Edits to a minibinder against QueH

The target was the bacterial epoxyqueuosine reductase QueH.

Target sequence: MKLLLHMCCGPCACYPVKKLRAEGIEPTGYFFNPNIHPYQEWEARLQTAKEFARKASMEIRAEETYQMRDFLKKALPAESLPNGRCTMCYTWRLEQTARYAAEQGFDAFASTLFYSIYQQHDLMKKTAEHFAVRYGIAFHYEDFRPGWQEGIDISHALGLYRQPYCGCIFSEEERYSRALRKQQKKDNRAKKRARLAALQKEQEEAGRTKTRA

Starting binder sequence: QSSSGLSADEYDQLIADAYQEIHEATQKHENDPDKDSPAVKAKYDKFISNELDKIFKLRDERSGAAKAAQ

The predicted pose of the binder on its target:
């Protein structure tokens, strides 16, 4: 079976490629991620996907056009809508993968999107099945989520560049706002500890003042 | 008023609205007490497929309108 595997990033492919190979399937990687910004982040993720493919002795195809403007044109009308942006985003990536696989003579397509524990797995599966019918190509469904930790361990062992967000500028904002709230909680605990230490020091000084007086 | 009279921005908004409908339907399905029944799954799957087909048609119309305007 000639399988095209959509790669959202290098680290996200580590477990899926291992699992597919254990099943006797040799995938060709496909990097198409118009959601990634800014340019330096997109370039880093593209180069990391190529680095993984080289280290794994796997063929890779890539859409090497930075598509921030096209992404924003699609994303901005949905900006205020809950998760409509992400639905657009993975629909675009799954459709492009299905179309490219059909046009290039692959037997089937799959995606490392199904490795994510954070995405709407069942909606993505339905979406991929829809485009499989539309483009006359098989969708090779696998649930890669059970290998989430194993994929992380492989990516660390390979020294791959890792980021904690999907790559889009809206997700970057959402991610780091939550990180600021976590830092505020840590700062509040540190202030409480400093206050308790100061109270203890005042008690010790009061004991010394009592001796001197 | 012909549907071919829509601007690129109006097509883009209709497409965005369809993606939002898909997302909302997915949330309604997840919250459905009978979400695992074949009939309920088939209902939501049909709605999602219809919205994906609408998006494809809107994109095709958008592309044709842009070409005709040249």
């Amino acid at each position: 079976m000639k399988l095209l595997l959509h790669m959202c990033c290098g680290p996200c492919a580590c477990y899926p490629v291992k699992k597919l190979r254990a099943e006797g399937i040799e995938p060709t990687g496909y990097f198409f991620n118009p959601n990634i910004h800014p340019y330096q982040e997109w370039e880093a993720r593209l180069q990391t996907a190529k680095e993984f493919a080289r280290k794994a002795s796997m063929e890779i195809r890539a859409e090497e056009t930075y598509q921030m403007r096209d992404f924003l044109k699609k994303a901005l009308p949905a900006e205020s809508l809950p998760n409509g942006r992400c639905t657009m985003c993975y629909t675009w990536r799954l459709e492009q993968t299905a179309r490219y696989a059909a046009e290039q003579g692959f037997d089937a397509f799959a995606s490392t999107l199904f490795y994510s524990i954070y995405q709407q797995h069942d909606l993505m599966k339905k979406t991929a099945e829809h485009f499989a019918v539309r483009y006359g190509i098989a969708f090779h469904y696998e649930d890669f989520r059970p290998g989430w930790q194993e994929g992380i361990d492989i990516s660390h062992a390979l020294g791959l560049y890792r980021q904690p967000y999907c790559g889009c500028i809206f997700s970057e904002e959402e991610r780091y706002s939550r990180a600021l709230r976590k830092q505020q909680k840590k700062d509040n605990r540190a202030k409480k500890r400093a206050r308790l230490a100061a109270l203890q020091k005042e008690q010790e000084e009061a004991g010394r003042t009592k001796t001197r007086a | 008023q012909s549907s071919s009279g829509l601007s690129a921005d109006e097509y883009d908004q209709l497409i965005a609205d369809a993606y939002q409908e898909i997302h909302e339907a997915t949330q309604k399905h997840e919250n459905d007490p009978d979400k695992d029944s074949p009939a309920v799954k088939a209902k939501y799957d049909k709605f999602i497929s219809n919205e994906l087909d609408k998006i494809f048609k809107l994109r095709d119309e958008r592309s044709g309108a842009a070409k005709a305007a040249q």

All structures and binding outcomes described here were predicted by computation, not measured.

1. The first variant combined Y19F and Q20V in the binder's first helix, and it was far inferior to the starting sequence by the score. Binder Tyr19 had rested against Thr87, Met88 and Thr91 of the target. Phe19 kept all three and added Gly84, while Val20 lay against target Leu81 just as Gln20 had. These contacts did not explain the drop. Both edits removed polar groups, which may have mattered, but their effects could not be separated. The starting design remained the parent sequence.

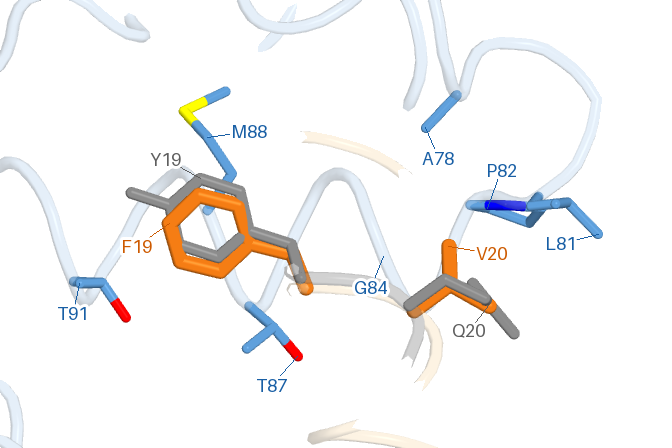
Y19F and Q20V are shown near target Leu81, Gly84, Thr87, Met88 and Thr91, with old side chains in gray, new ones in orange and target residues in blue. The close-ups each come from a single predicted structure, whose polar contacts are dashed; only those that persist from model to model count as bonds in the text.

2. D36N, in the binder's loop, and S49D, in its second helix, gave a variant that was superior by the score. Binder Ser49 had only grazed target His130, whereas Asp49 hydrogen-bonded to it and formed a salt bridge with target Lys126. Binder Ile48 also came to lie against Lys126. A carboxylate suits such a spot because it can both pair with a lysine and accept a hydrogen bond from a histidine. Position 36 had no lasting contact with the target before or after, so S49D was the likelier cause, although it was not tested alone. Both edits entered the parent sequence.

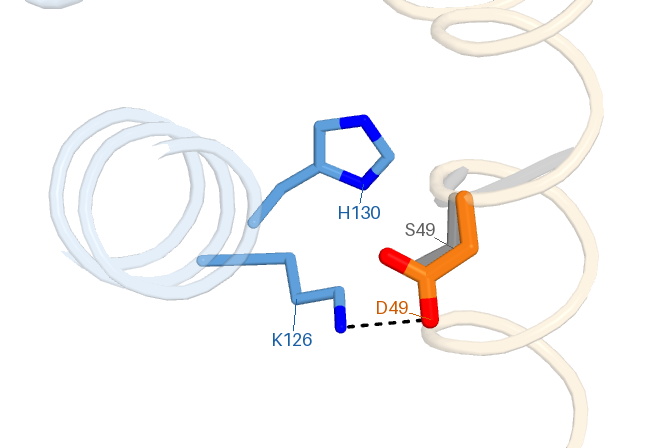
S49D is shown with target Lys126 and His130.

3. The single edit T26S, in the first helix, was superior to the parent sequence by the score. Both threonine and serine sat against target Leu123. Elsewhere, binder Tyr19 gained contact with target Gly84, and binder Glu30 came close to target Asp122, an unfavorable pairing of like charges. Serine keeps threonine's hydroxyl but lacks its methyl group, so the smaller side chain may have let the helix settle more comfortably on the target. T26S was carried forward.

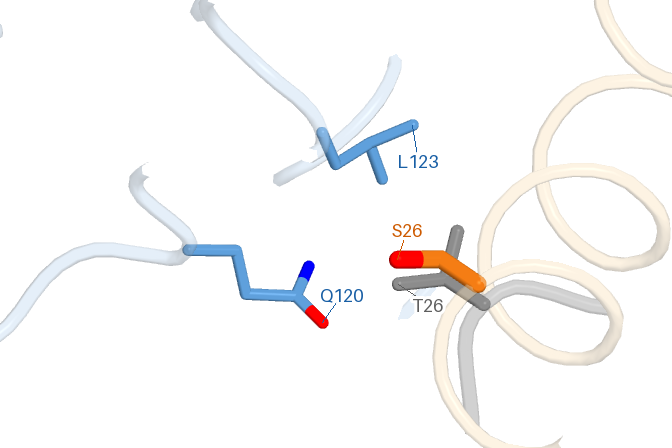
T26S is shown with target Gln120 and Leu123.

4. With A16L in the first helix and L52A and R59G in the second, the next variant was far inferior by the score. In the parent sequence, Ala16 had fitted against target Pro77 and Ala78, Leu52 had leaned on target His130, and Arg59 had formed a salt bridge with target Glu95. The variant could not be placed on the target with confidence, so its contacts were unknown. Crowding at position 16, lost nonpolar surface at 52, and the loss of a charge and of helix stability at 59 were all plausible causes. None of the edits was kept.

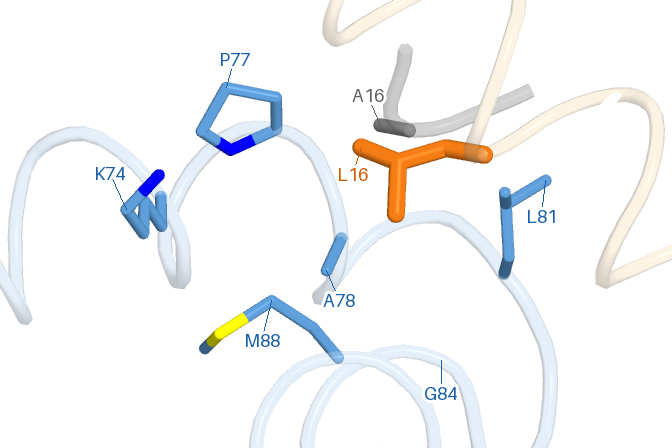
A16L is shown near target Lys74, Pro77, Ala78, Leu81, Gly84 and Met88.

5. D17Q, in the first helix, left the variant level with the parent sequence by the score. Binder Asp17 had only brushed target Leu81, and Gln17 did the same. Removing a negative charge at the margin of the interface apparently made little difference, and the parent sequence kept Asp17.

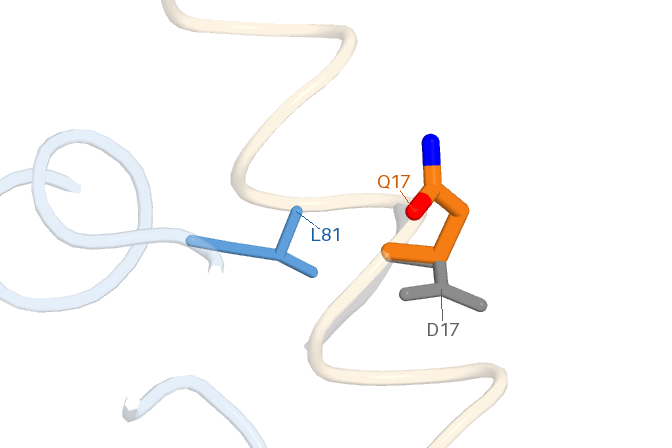
D17Q is shown with target Leu81.

6. By the score, S26V was far inferior to the parent sequence. Binder Val26 still touched target Leu123, and binder His23 even gained a hydrogen bond to target Asn83, so the contacts alone did not account for the result. The three residues tried at this position offered a clue. Serine, small and polar, did best. Threonine, which adds a branching methyl group, did less well, and valine, branched and without a hydroxyl, did poorly. The site seemed to favor a small polar group despite the neighboring leucine. Ser26 stayed.

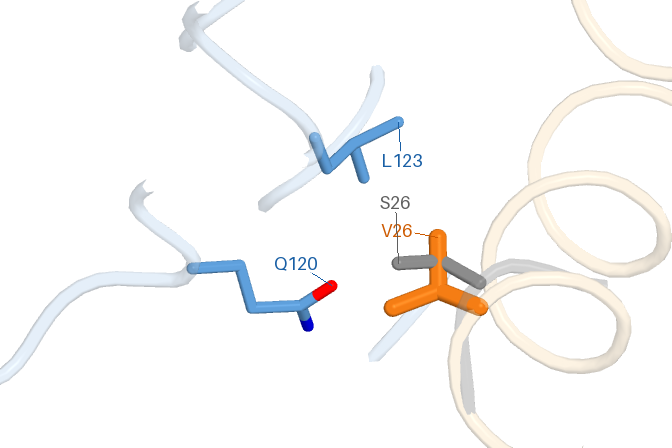
S26V is shown with target Gln120 and Leu123.

7. Three edits in the second helix, D45E, D49E and F56I, produced a variant that was inferior by the score. Binder Glu45 lay against target Lys126 as Asp45 had, and Ile56 replaced Phe56 against target Arg134. Glu49 kept the salt bridge to Lys126 but lost the hydrogen bond to target His130. Binder Ile48 also lost contact with Lys126, Asp53 lost its salt bridge with Arg134, and Arg59 came near that same positively charged arginine. Glutamate has the charge of aspartate but is one carbon longer, and the extra reach may have suited this polar network less well. No one edit could be blamed, and all three were dropped.

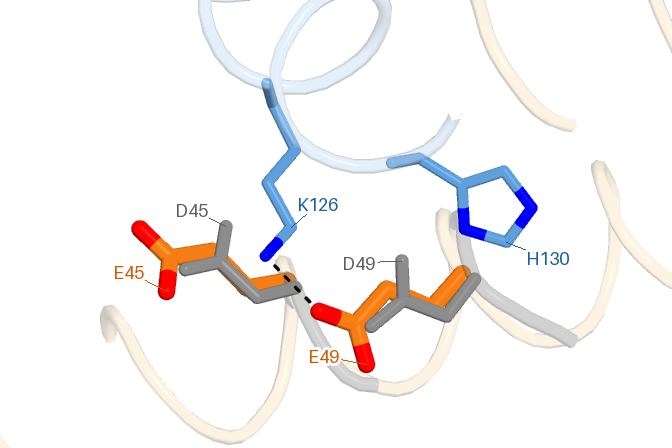
D49E and D45E are shown with target Lys126 and His130.

8. A variant carrying A16G and E30H, both in the first helix, was about equal to the parent sequence by the score. Binder Gly16 made only faint contact with target Pro77 and Ala78, where the alanine methyl group had fitted, and Tyr19 lost touch with target Gly84. His30 had no persistent target contact, which ended the like-charge pairing of Glu30 with target Asp122. A loss of packing and a relief of repulsion may have cancelled, or each may have been minor. The parent sequence was unchanged.

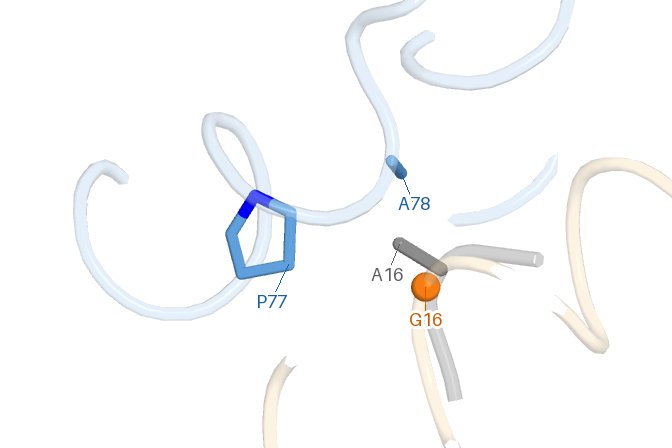
A16G is shown with target Pro77 and Ala78.

9. E30D in the first helix, together with I48L and R59P in the second, proved far inferior by the score. Binder Asp30 remained near the like charge of target Asp122, and Leu48 touched target Leu123 as well as Lys126. Pro59 lost the salt bridge to target Glu95 and only skimmed Arg134. The contacts around target Lys126 were rearranged: binder Asp45 took over the salt bridge from Asp49, Tyr44 moved against the lysine, and Lys41 brought a like charge close. Binder Phe56 also lost contact with Arg134. Proline lacks the backbone NH that a helix needs, so R59P was a reasonable suspect, though it was not isolated. The edits were discarded.

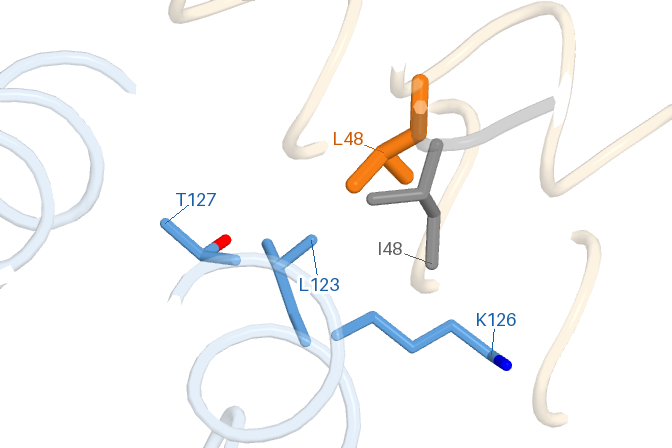
I48L is shown with target Leu123, Lys126 and Thr127.

10. The combination of Q20R and H23M in the first helix with D45P in the second was far inferior by the score. In the parent sequence, Gln20 had rested on target Leu81 and hydrogen-bonded to the backbone of Gly84. Arg20 did neither and only just reached target Glu79. Binder Met23 touched target Asn83 and Gln120 but lacked the hydrogen bond that His23 had made to Gln120. Pro45 still met target Lys126, and the repulsive pairing of binder Glu30 with target Asp122 disappeared. The two lost hydrogen bonds and a proline within a helix could each have contributed. Nothing was carried forward.

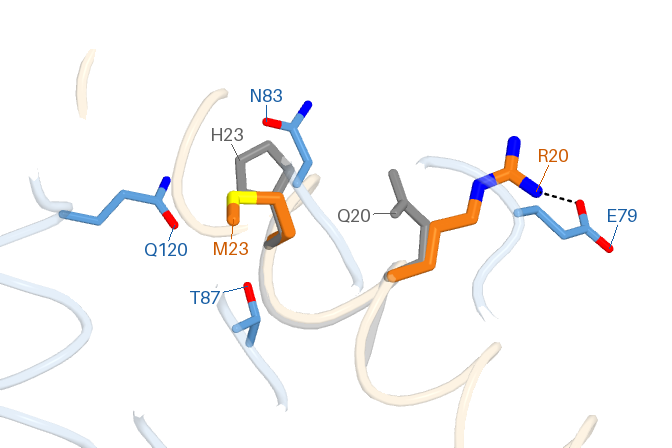
H23M and Q20R are shown with target Glu79, Asn83, Thr87 and Gln120, with the old binder laid onto the new pose.

11. Q27F, in the first helix, was roughly on a par with the parent sequence by the score. Binder Gln27 had made slight contact with target Gln120, whereas Phe27 lay against Arg195 and Leu196, toward the target's C-terminus. Binder Glu24 gained a salt bridge with Arg195 and Asn31 touched Leu196, while Tyr19 lost contact with target Gly84. The added contacts brought no predicted gain in binding, which suggested that this outlying patch had little to offer. Gln27 was retained.

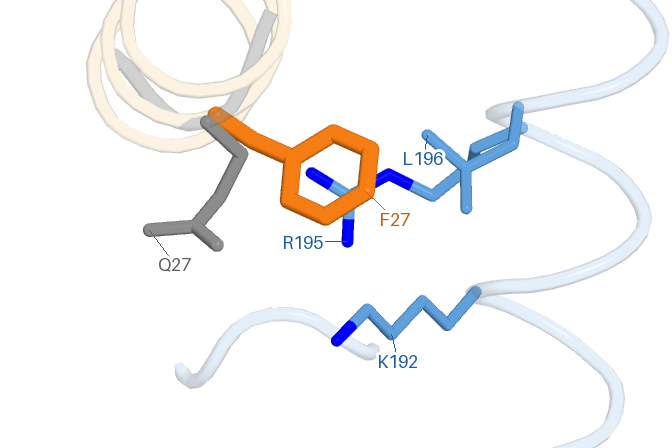
Q27F is shown with target Lys192, Arg195 and Leu196, with the old binder laid onto the new pose.

12. Y44F, F56K and K67R, all in the second helix, made a variant that was superior by the score. Binder Tyr44 had lacked a stable target contact, but Phe44 settled against target Leu123, a natural partner for a nonpolar ring. Lys56 lay along target Arg134 as Phe56 had, presumably using its hydrocarbon stem, and position 67 stayed clear of the target. Binder Lys35, in the loop, gained a salt bridge with target Asp122. Binder Leu52 gained contact with target Thr127 and a hydrogen bond from its own backbone to Arg134. The gain could not be assigned to any one edit, and all three joined the parent sequence.

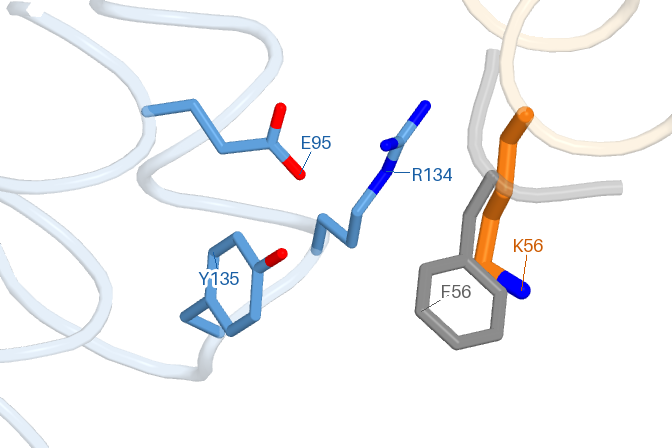
F56K is shown with target Glu95, Arg134 and Tyr135.

13. Shortening a side chain in the second helix with L52V gave a result inferior to the parent sequence by the score. Binder Leu52 had spanned target Thr127 and His130, with its backbone hydrogen-bonded to Arg134. Val52 kept His130 and touched Phe131 but lost the other two interactions, and a new hydrogen bond from binder Asp53 to His130 did not make up the difference. Valine is shorter than leucine and less at home in a helix, so it probably filled this site less well. Leu52 stayed.

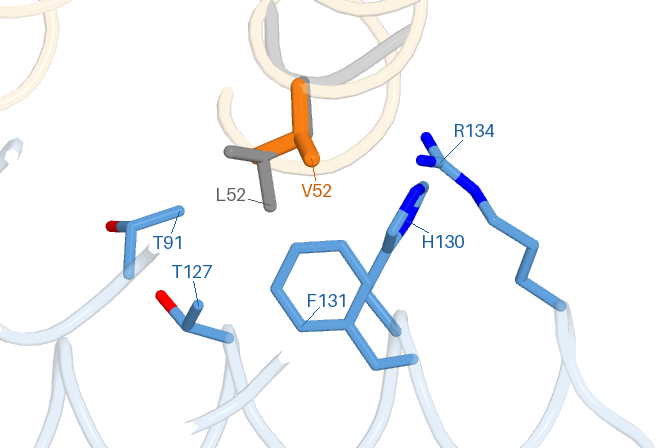
L52V is shown with target Thr91, Thr127, His130, Phe131 and Arg134.

14. The variant with Y19K, in the first helix, was far inferior by the score. Binder Tyr19 had covered target Gly84, Thr87, Met88 and Thr91, and with lysine there no reliable binding pose emerged. A flexible, charged side chain was probably a poor substitute for a broad ring on this uncharged surface. Phenylalanine had also been part of a far inferior variant, alongside Q20V, so an aromatic ring alone had not been shown to suffice. The parent sequence kept Tyr19.

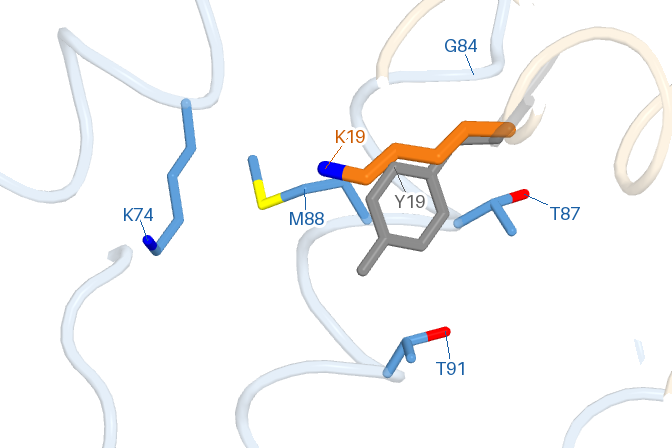
Y19K is shown near target Lys74, Gly84, Thr87, Met88 and Thr91, with the variant laid onto the earlier design's pose.

15. Pairing S26W in the first helix with D45E in the second gave a variant far inferior by the score. In the current parent sequence, Ser26 had hydrogen-bonded to target Gln120 while touching Leu123. Trp26 touched both but made no such bond. Binder Glu45 stayed against target Lys126 and approached the like charge of Glu129. The salt bridge from binder Lys35 to target Asp122 was lost, as was the contact of binder Phe44 with Leu123. A bulky ring wedging the surfaces apart would fit the earlier results at position 26, but D45E may have shared the blame. Neither edit was kept.

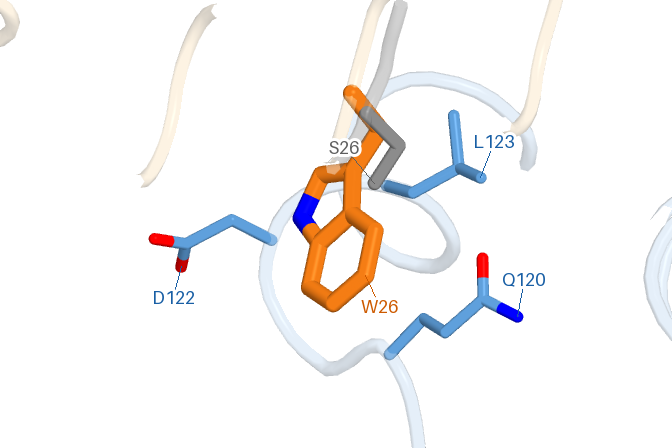
S26W is shown with target Gln120, Asp122 and Leu123.

The best design was variant 12, which carried T26S, D36N, Y44F, S49D, F56K and K67R. It was far superior to the starting sequence by the score, and its interface was predicted with confidence.

Final binder sequence: QSSSGLSADEYDQLIADAYQEIHEASQKHENDPDKNSPAVKAKFDKFIDNELDKIKKLRDERSGAARAAQ

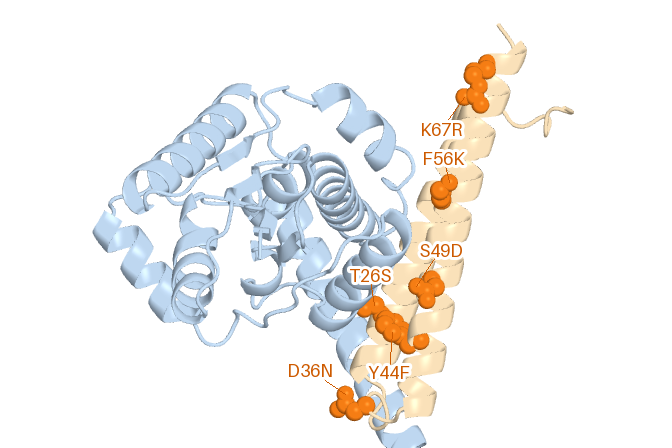
The whole final complex is shown with the target in pale blue, the binder in pale orange and the side chains that differ from the start as orange spheres.

On the binder's first helix, the predictions favored tyrosine at position 19, over the target surface from Gly84 to Thr91, and serine at 26, beside target Gln120 and Leu123. These were among the best-supported preferences, since single edits tested both positions. The favored design also kept a small residue at 16 against target Pro77 and Ala78, and hydrogen-bonding side chains at Gln20 and His23, facing the target's Gly84 backbone and Gln120.

On the second helix, the predictions favored leucine over valine at 52, against target Thr127 and His130. Binder Phe44 and Ile48 joined Ile22 of the first helix in a nonpolar cluster around target Leu123. Complementary charges surrounded it, with binder Lys35 paired to target Asp122, Asp49 to Lys126, Asp53 to Arg134 and Arg59 to Glu95, although none of these pairs was tested alone.

The predictions disfavored lysine at binder position 19 and branched or bulky residues at 26. With less certainty, because the edits came in groups, they also argued against proline or glycine in the second helix, a larger residue at 16, and lengthening Asp45 or Asp49 to glutamate. Changes at the margins, at binder positions 17 and 27, brought no predicted benefit.